# Designing a minibinder against ferredoxin–NADP reductase B

The target is the FAD-binding FR-type domain of ferredoxin–NADP reductase B from *Sorangium cellulosum*.

Target sequence: AEPFEARLVAVRPLSPFVRELSFERADGKAFLFEAGQWVNLVLPLPGGEVKRAYSIASAPDGSPRFDLAVTRVEGGAGSEYLHRLEPGATLRAVGPHGLFTRD

Starting binder sequence: SALEKQLKVFEKNLKLLRKMAKNPEDWKEDEDLKQDFWRGFQFALAFGLKNPEYESEDDEELFKKAEELAKEIGF

The predicted pose of the binder on its target:
């Protein structure tokens, strides 16, 4: 899977501790995936970069968009970082990964 | 349909989560398996929140258990 830049475009709370983060490919190209596939986000945490896996929570629609769901876990540096992100921020992502792939 | 495909993924993730929650010592020290746990948990929890008619009482109990395990792992 090739890395790409993902821009956060919207945040929707699903519950007090779970947020849906809507990303898009920053280059505007379609993000092609199948149900059940997932991505790694590369998180720039204080102790260094870490990769975290997130199943894609949206249905494919041929656009650059995909949604991920993140539960804020007390003391979880990755989940707390993602809950602090604001629309406009970019992260490096790698994917899609999984059993079903597209061209 | 897109919902039918996501429902199948939800059911598959629930099955995996139940197995993993029953046997945490089989995966808690394996970085790849921990990521599998985390991504499956996040998907299933989110799907249930968005589609509560597909979530059972057993699923709610599973999610509480999965949350406790996630705290121990530190995501």
């Amino acid at each position: 899977a090739e890395p790409f830049e993902a821009r956060l475009v919207a945040v929707r709370p699903l519950s007090p501790f779970v947020r849906e983060l809507s990303f898009e490919r920053a280059d505007g190209k379609a993000f092609l995936f199948e149900a059940g596939q997932w991505v790694n986000l590369v998180l720039p945490l204080p102790g260094g970069e870490v990769k975290r896996a997130y199943s894609i929570a949206s249905a494919p629609d041929g656009s650059p968009r995909f949604d991920l769901a993140v539960t804020r876990v007390e003391g979880g540096a990755g989940s707390e970082y993602l809950h602090r992100l604001e629309p406009g921020a970019t992260l490096r992502a790698v994917g899609p990964h999984g059993l079903f792939t597209r061209d | 349909s897109a919902l039918e495909k996501q429902l199948k993924v939800f059911e598959k993730n629930l099955k995996l989560l139940r197995k993993m929650a029953k046997n945490p010592e089989d995966w808690k020290e394996d970085e790849d398996l921990k990521q599998d746990f985390w991504r499956g948990f996040q998907f299933a929890l989110a799907f249930g929140l968005k589609n509560p008619e597909y979530e059972s009482e057993d699923d709610e109990e599973l999610f509480k258990k999965a949350e406790e395990l996630a705290k121990e792992i530190g995501f």

All structures and binding outcomes here are computer predictions rather than measurements.

## Helices 2 and 3 and the binder's tail

What happens when F75L puts leucine at the end of the binder?

The variant is far less likely to bind, by the model, so the starting design remains the reference, the best design so far. F75 rests against target R52 and hydrogen bonds through its backbone to target S79. Leucine loses these contacts and only grazes target V73 and G76. Farther away, binder Q6 loses its bond to target A57 and binder R39 leaves target Y54, suggesting that in this design the swap unsettles more than the tail.

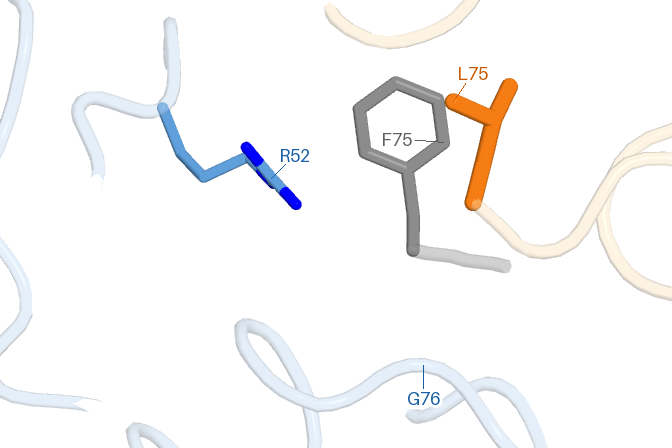
F75L with the old side chain in gray, the new one in orange, and target R52 and G76 in blue. Only one of the repeated predictions is pictured each time, with dashes for its possible hydrogen bonds; a bond that most other predictions lack is treated as absent in the text.

How does reversing a charge on helix 2 with D36K turn out?

The swap is predicted to be helpful and joins the reference. Neither aspartate nor lysine makes a lasting contact with the target, so the contacts do not explain the gain.

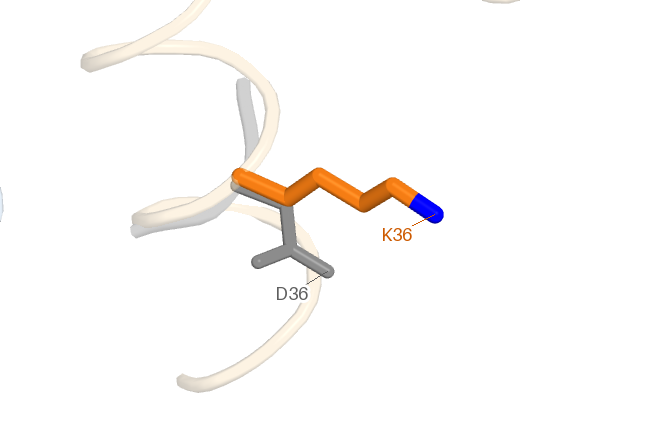
D36K, with no target residue close enough to draw.

What does E67H do on helix 3?

It is expected to enhance affinity and is carried forward with D36K. The glutamate has no steady partner on the target, whereas histidine settles against target F17. A flat, largely uncharged ring probably suits that aromatic loop residue better than a carboxylate, which prefers to stay in water.

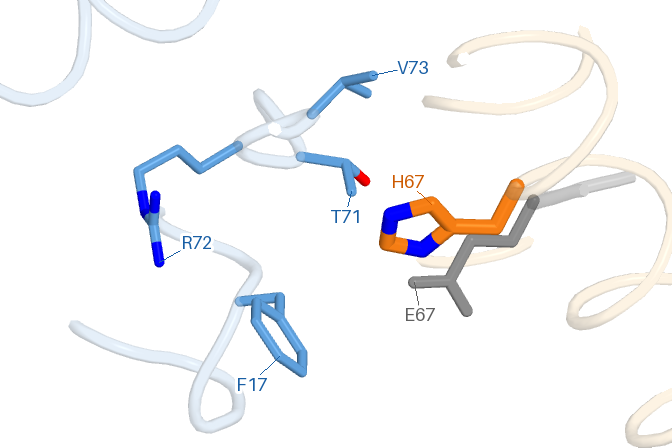
E67H with target F17, T71, R72 and V73.

Does it matter if K36L replaces the new lysine with a hydrophobic residue?

The calculation sees about the same chance of binding, and the reference keeps K36. Leucine, like lysine, has no stable contact with the target. A positive charge therefore seems unnecessary here, and the earlier gain may owe more to removing aspartate.

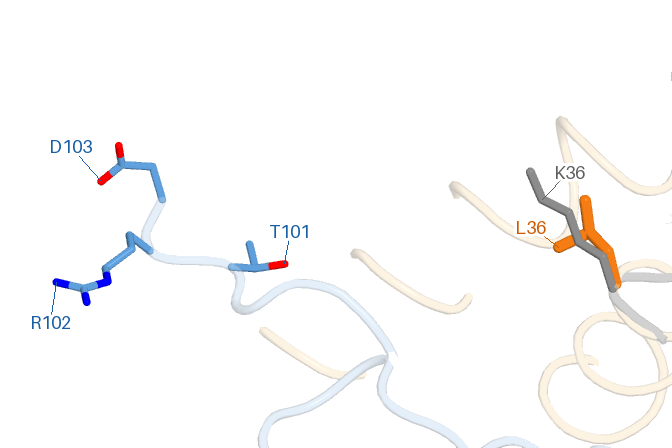
K36L with target T101, R102 and D103.

## The target-facing sides of helices 1 and 2

What comes of enlarging a hydrophobic side chain with L45F?

This variant is disfavored by the calculation, so L45 stays. Leucine lies against target V18. Phenylalanine keeps that contact and reaches target T71, while binder H67 gains packing with target T71 and a hydrogen bond to the backbone of target R72. The added contacts do not explain the setback, though the rigid ring may fit less comfortably than leucine.

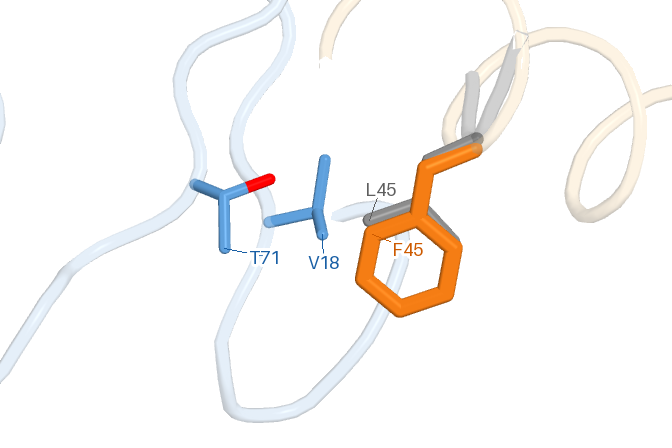
L45F with target V18 and T71.

How does helix 1 respond to Q6V?

The swap is expected to reduce affinity sharply and is dropped. Glutamine hydrogen bonds to the backbone of target A57 and leans on target A59, but valine merely brushes target A35. Binder Q42 also loses a hydrogen bond to target T71, as does binder F75 to target S79. A short, branched, nonpolar side chain seems unable to reach the target's A57 to A59 loop, which may alter how the binder sits.

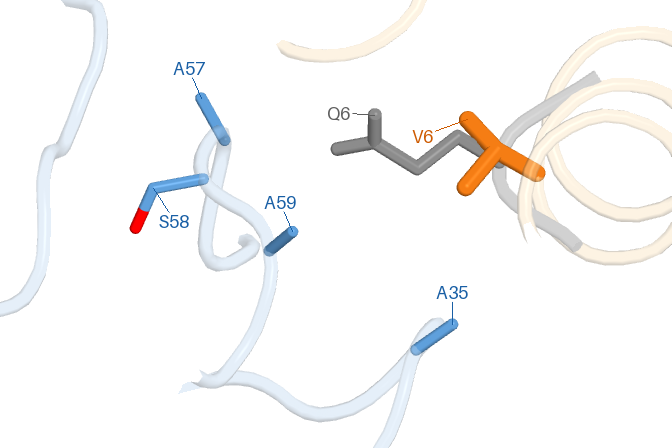
Q6V with target A35, A57, S58 and A59.

What if Q42N shortens an amide side chain by one carbon?

By the model, this variant is more likely to bind, and it becomes the reference, now D36K+E67H+Q42N. Asparagine preserves glutamine's hydrogen bonds to the backbone and side chain of target T71, along with its contact with target Y54. Its other packing moves from target V70 to A69, and binder F41 now meets target T71. The shorter amide may let helix 2 sit more snugly against this strand.

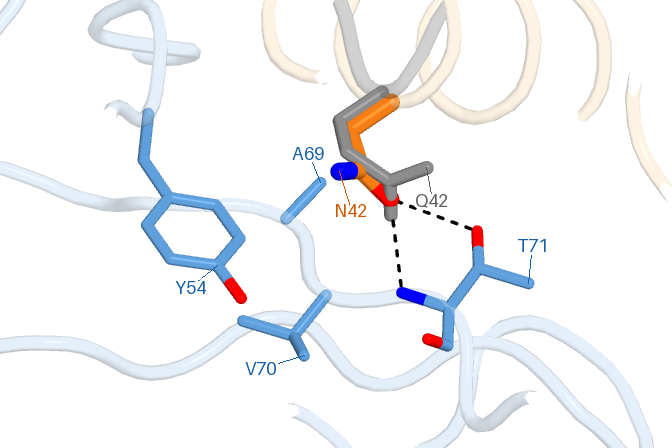
Q42N with target Y54, A69, V70 and T71.

What follows when W38E exchanges a binder tryptophan for an acid?

The exchange is predicted to be harmful and is not kept. Tryptophan hydrogen bonds to target Y54 and spreads across target Y54, T71, V73 and S79. Glutamate hardly reaches target R52 and Y54. Binder Q35 and F75 also lose their packing with target R52, and binder N42 shifts from target Y54 to V70. An acid near arginine apparently cannot replace the broad surface of the indole ring.

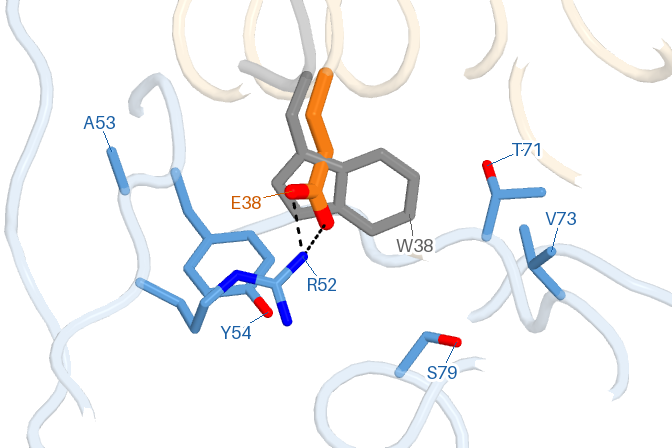
Binder swap W38E with target R52, A53, Y54, T71, V73 and S79.

## The tail and the central turns of helix 2

How does F75L fare in the current reference?

This time it is predicted to be harmless, though it offers no gain and F75 stays. Phenylalanine lies on target R52, with backbone hydrogen bonds to target G78 and S79, while leucine only skims target R52 and G76. No contacts are lost elsewhere now. The swaps adopted in between may have made the interface less dependent on its tail.

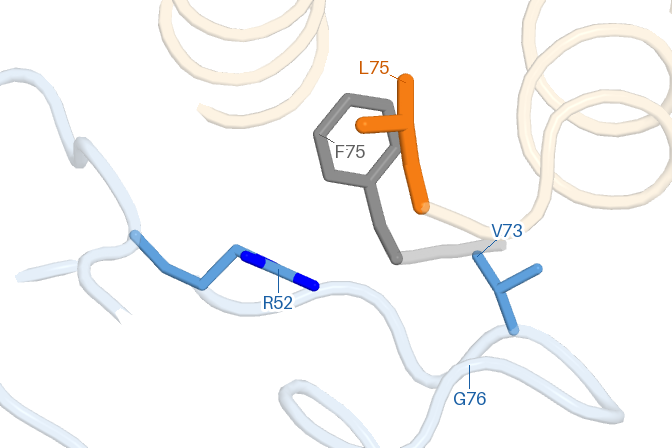
F75L with target R52, V73 and G76.

What is the effect of adding bulk with A46L?

Affinity is expected to fall, so alanine remains. It has only glancing contact with target L14 and A69, whereas leucine presses against both and against target E20. However, binder L49 loses target L14 and S15, and binder K50 loses its hydrogen bond to the backbone of target A57. The larger side chain probably acts as a wedge, gaining contacts at its neighbors' expense.

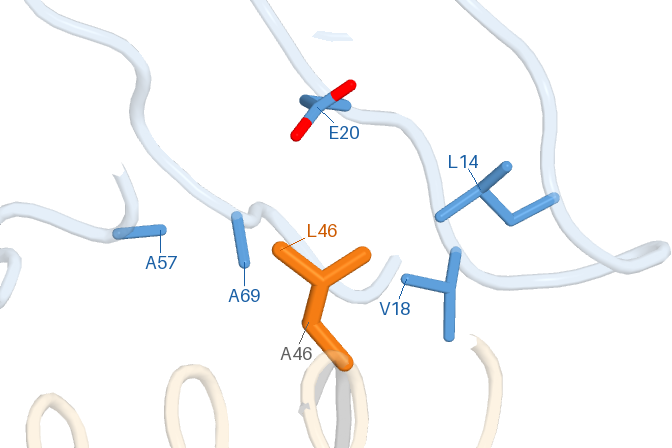
A46L with target L14, V18, E20, A57 and A69.

Does adding a hydroxyl with F75Y change anything?

The calculation has no real preference, and the reference is unchanged. Tyrosine retains the packing with target R52 and the backbone bonds to target G78 and S79. Binder Q35 gains contacts with target K51 and A53, while binder W38 loses target T71. Either ring appears to offer the arginine a suitable flat face.

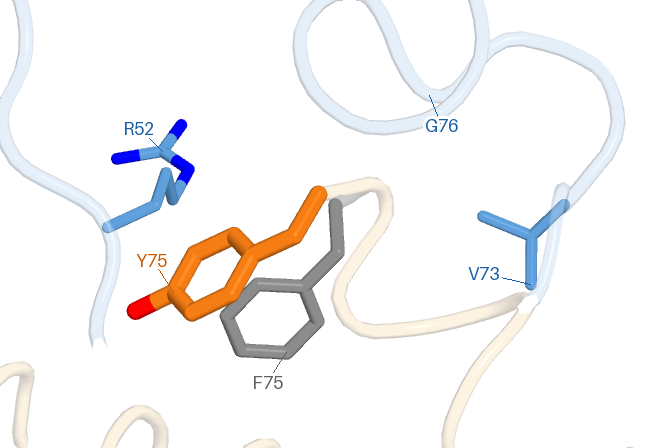
F75Y with target R52, V73 and G76.

What happens when F41G removes a side chain?

The swap is strongly disfavored by the calculation and is left behind. Phenylalanine covers target T71, but glycine makes no steady contact. Binder N42 also loses target Y54, and binder H67 loses target F17. The missing ring likely matters, and glycine's flexibility may weaken helix 2 as well.

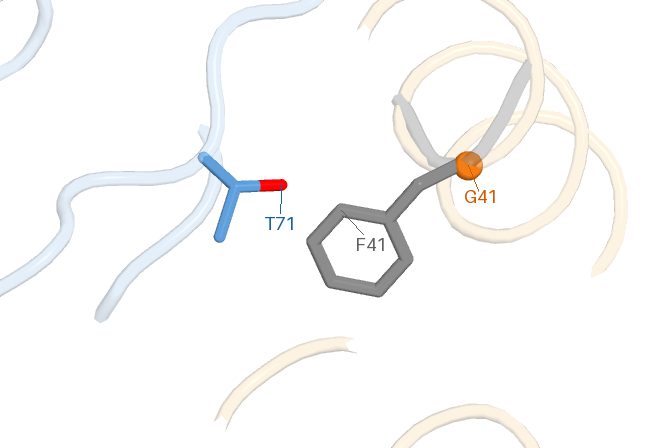
F41G with target T71.

And if F41Q puts a polar side chain there?

Binding is less likely, by the model, though the drop is smaller than with glycine, and F41 stays. Glutamine also fails to hold target T71, and binder H67 again parts from target F17. Since glutamine suits helices well, flexibility alone is unlikely to explain both results, which points to the ring's packing.

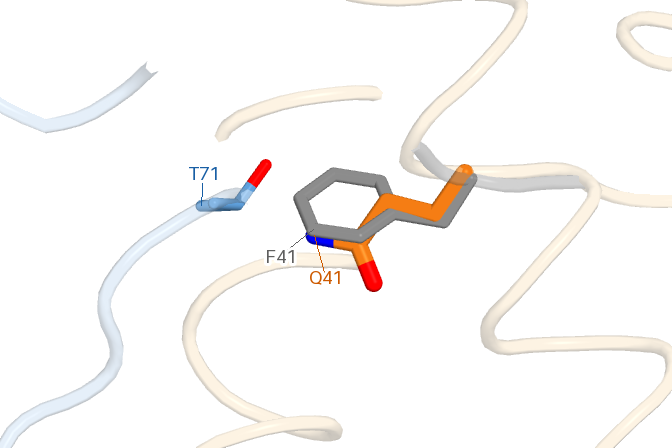
F41Q with target T71.

## Helix 1 and the loops opposite it

How does the longer side chain of V9M fare?

It is predicted to be neutral, so the reference retains valine. Both residues sit against target A35 and G36. With methionine, binder K5 gains contact with target A35, while binder K50 loses its bond to the backbone of target A57. This patch of small residues seems to accept either hydrophobic shape.

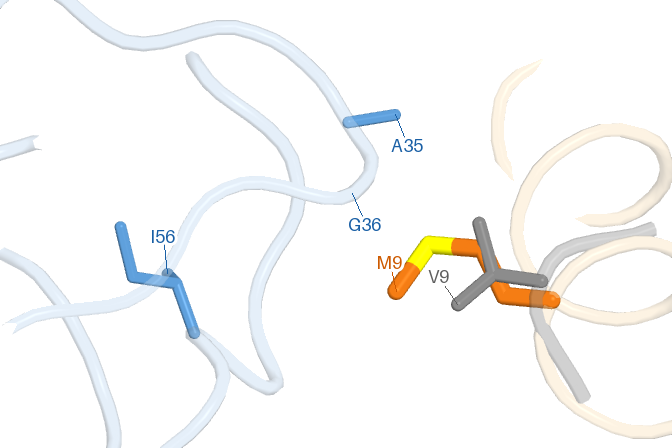
V9M with target A35, G36 and I56.

What does Q6H do at the position where valine was tried?

Expected affinity is about the same, and Q6 stays. Histidine gives up the hydrogen bond to target A57 but rests against target S58, and binder K5 picks up target A35. Losing that bond alone is thus unlikely to explain the valine result. A polar side chain that reaches this loop may be enough.

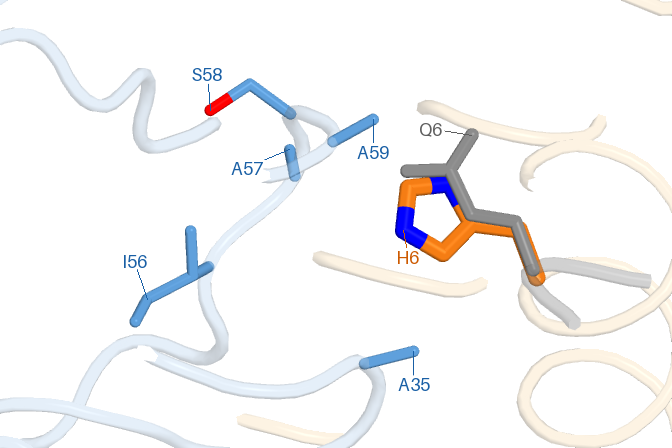
Q6H with target A35, I56, A57, S58 and A59.

## Helix 2 beside target S55 and T71

What if R39H trades arginine for histidine?

The model rates the variant about as likely to bind as the reference, which keeps R39. Histidine contacts the same target residues, W38, A53, Y54 and S55. It also preserves the hydrogen bond from the binder's backbone to target S55 and adds a side-chain bond to that serine. Covering this surface seems to matter more than arginine's charge.

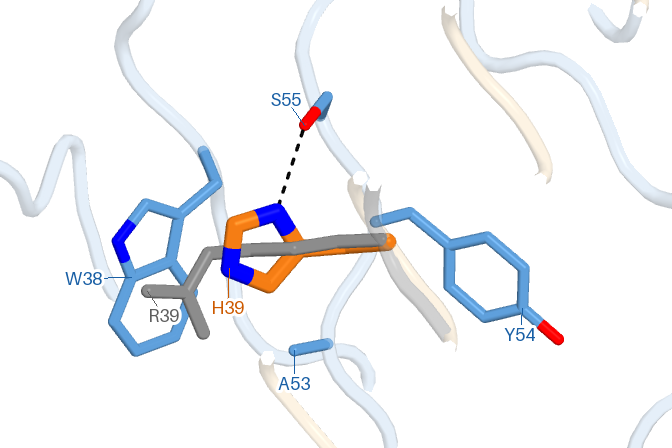
R39H with target W38, A53, Y54 and S55.

How does G40Y, a jump from glycine to a large ring, turn out?

The swap is neither favored nor disfavored by the calculation and is not adopted. Glycine is just within reach of target S55, and tyrosine finds no lasting partner. The ring presumably points away from the target.

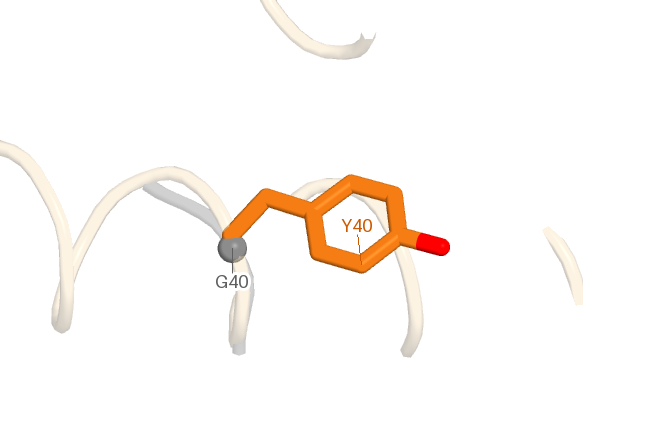
G40Y, with no target residue near enough to show.

What does F41Y make of the binder's position 41?

Tyrosine is predicted to be harmless but no better, so F41 remains. It keeps the packing with target T71, although binder H67 loses target F17. That loss also occurs with glycine and glutamine, so the ring's contact with target T71 is the likelier reason this variant holds up.

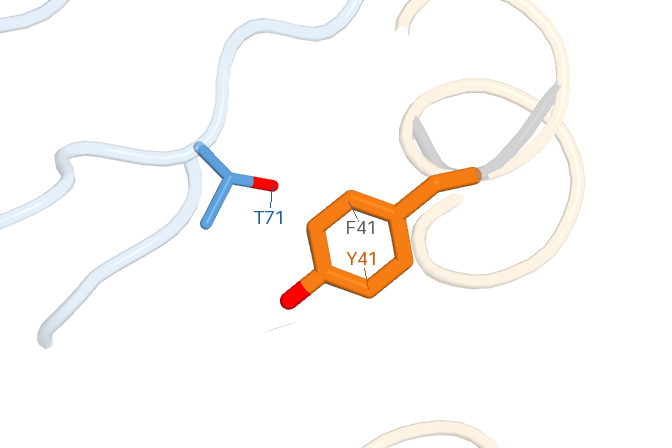
F41Y with target T71.

## The whole interface

The best design is D36K+E67H+Q42N. By the model, it is far more likely to bind than the starting design, and its interface is predicted with confidence.

Final binder sequence: SALEKQLKVFEKNLKLLRKMAKNPEDWKEDEDLKQKFWRGFNFALAFGLKNPEYESEDDEELFKKAHELAKEIGF

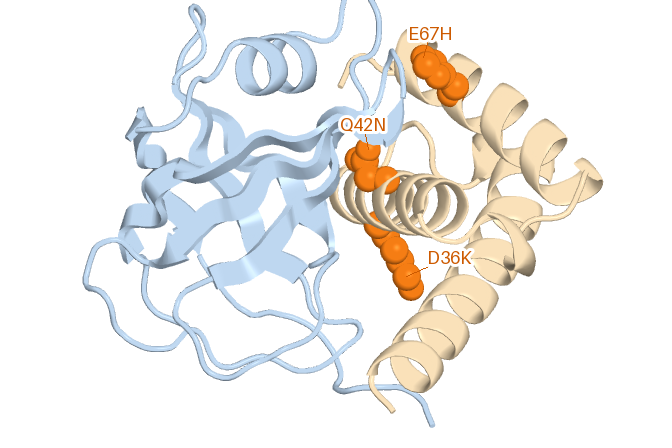
The final complex, with the target in pale blue, the binder in pale orange and the side chains of D36K+E67H+Q42N as orange spheres.

What does this target want from a binder?

The predictions favor an interface carried by helix 2, with a broad aromatic side chain at binder position 38, phenylalanine or tyrosine at 41, and a short amide at 42, gathered around target Y54 and T71. Arginine or histidine serves at 39, while alanine at 46 and leucine at 45 do better than the larger residues tried. Binder F43 lies on target S55 to A57, L49 on target L14, S15 and V18, and K50 forms a salt bridge with target E20, but no variant tests these positions.

Around that core, the calculation prefers glutamine or histidine at binder position 6 and histidine at 67, beside target F17. It accepts valine or methionine at 9 and lysine or leucine at 36. An aromatic ring at 75, against target R52, is the safer choice, since leucine's effect depends on the rest of the design.

The predictions argue against aspartate at binder position 36, glutamate at 38 or 67, valine at 6, removing the ring at 41, and extra bulk at 45 or 46, even when that bulk brings new contacts.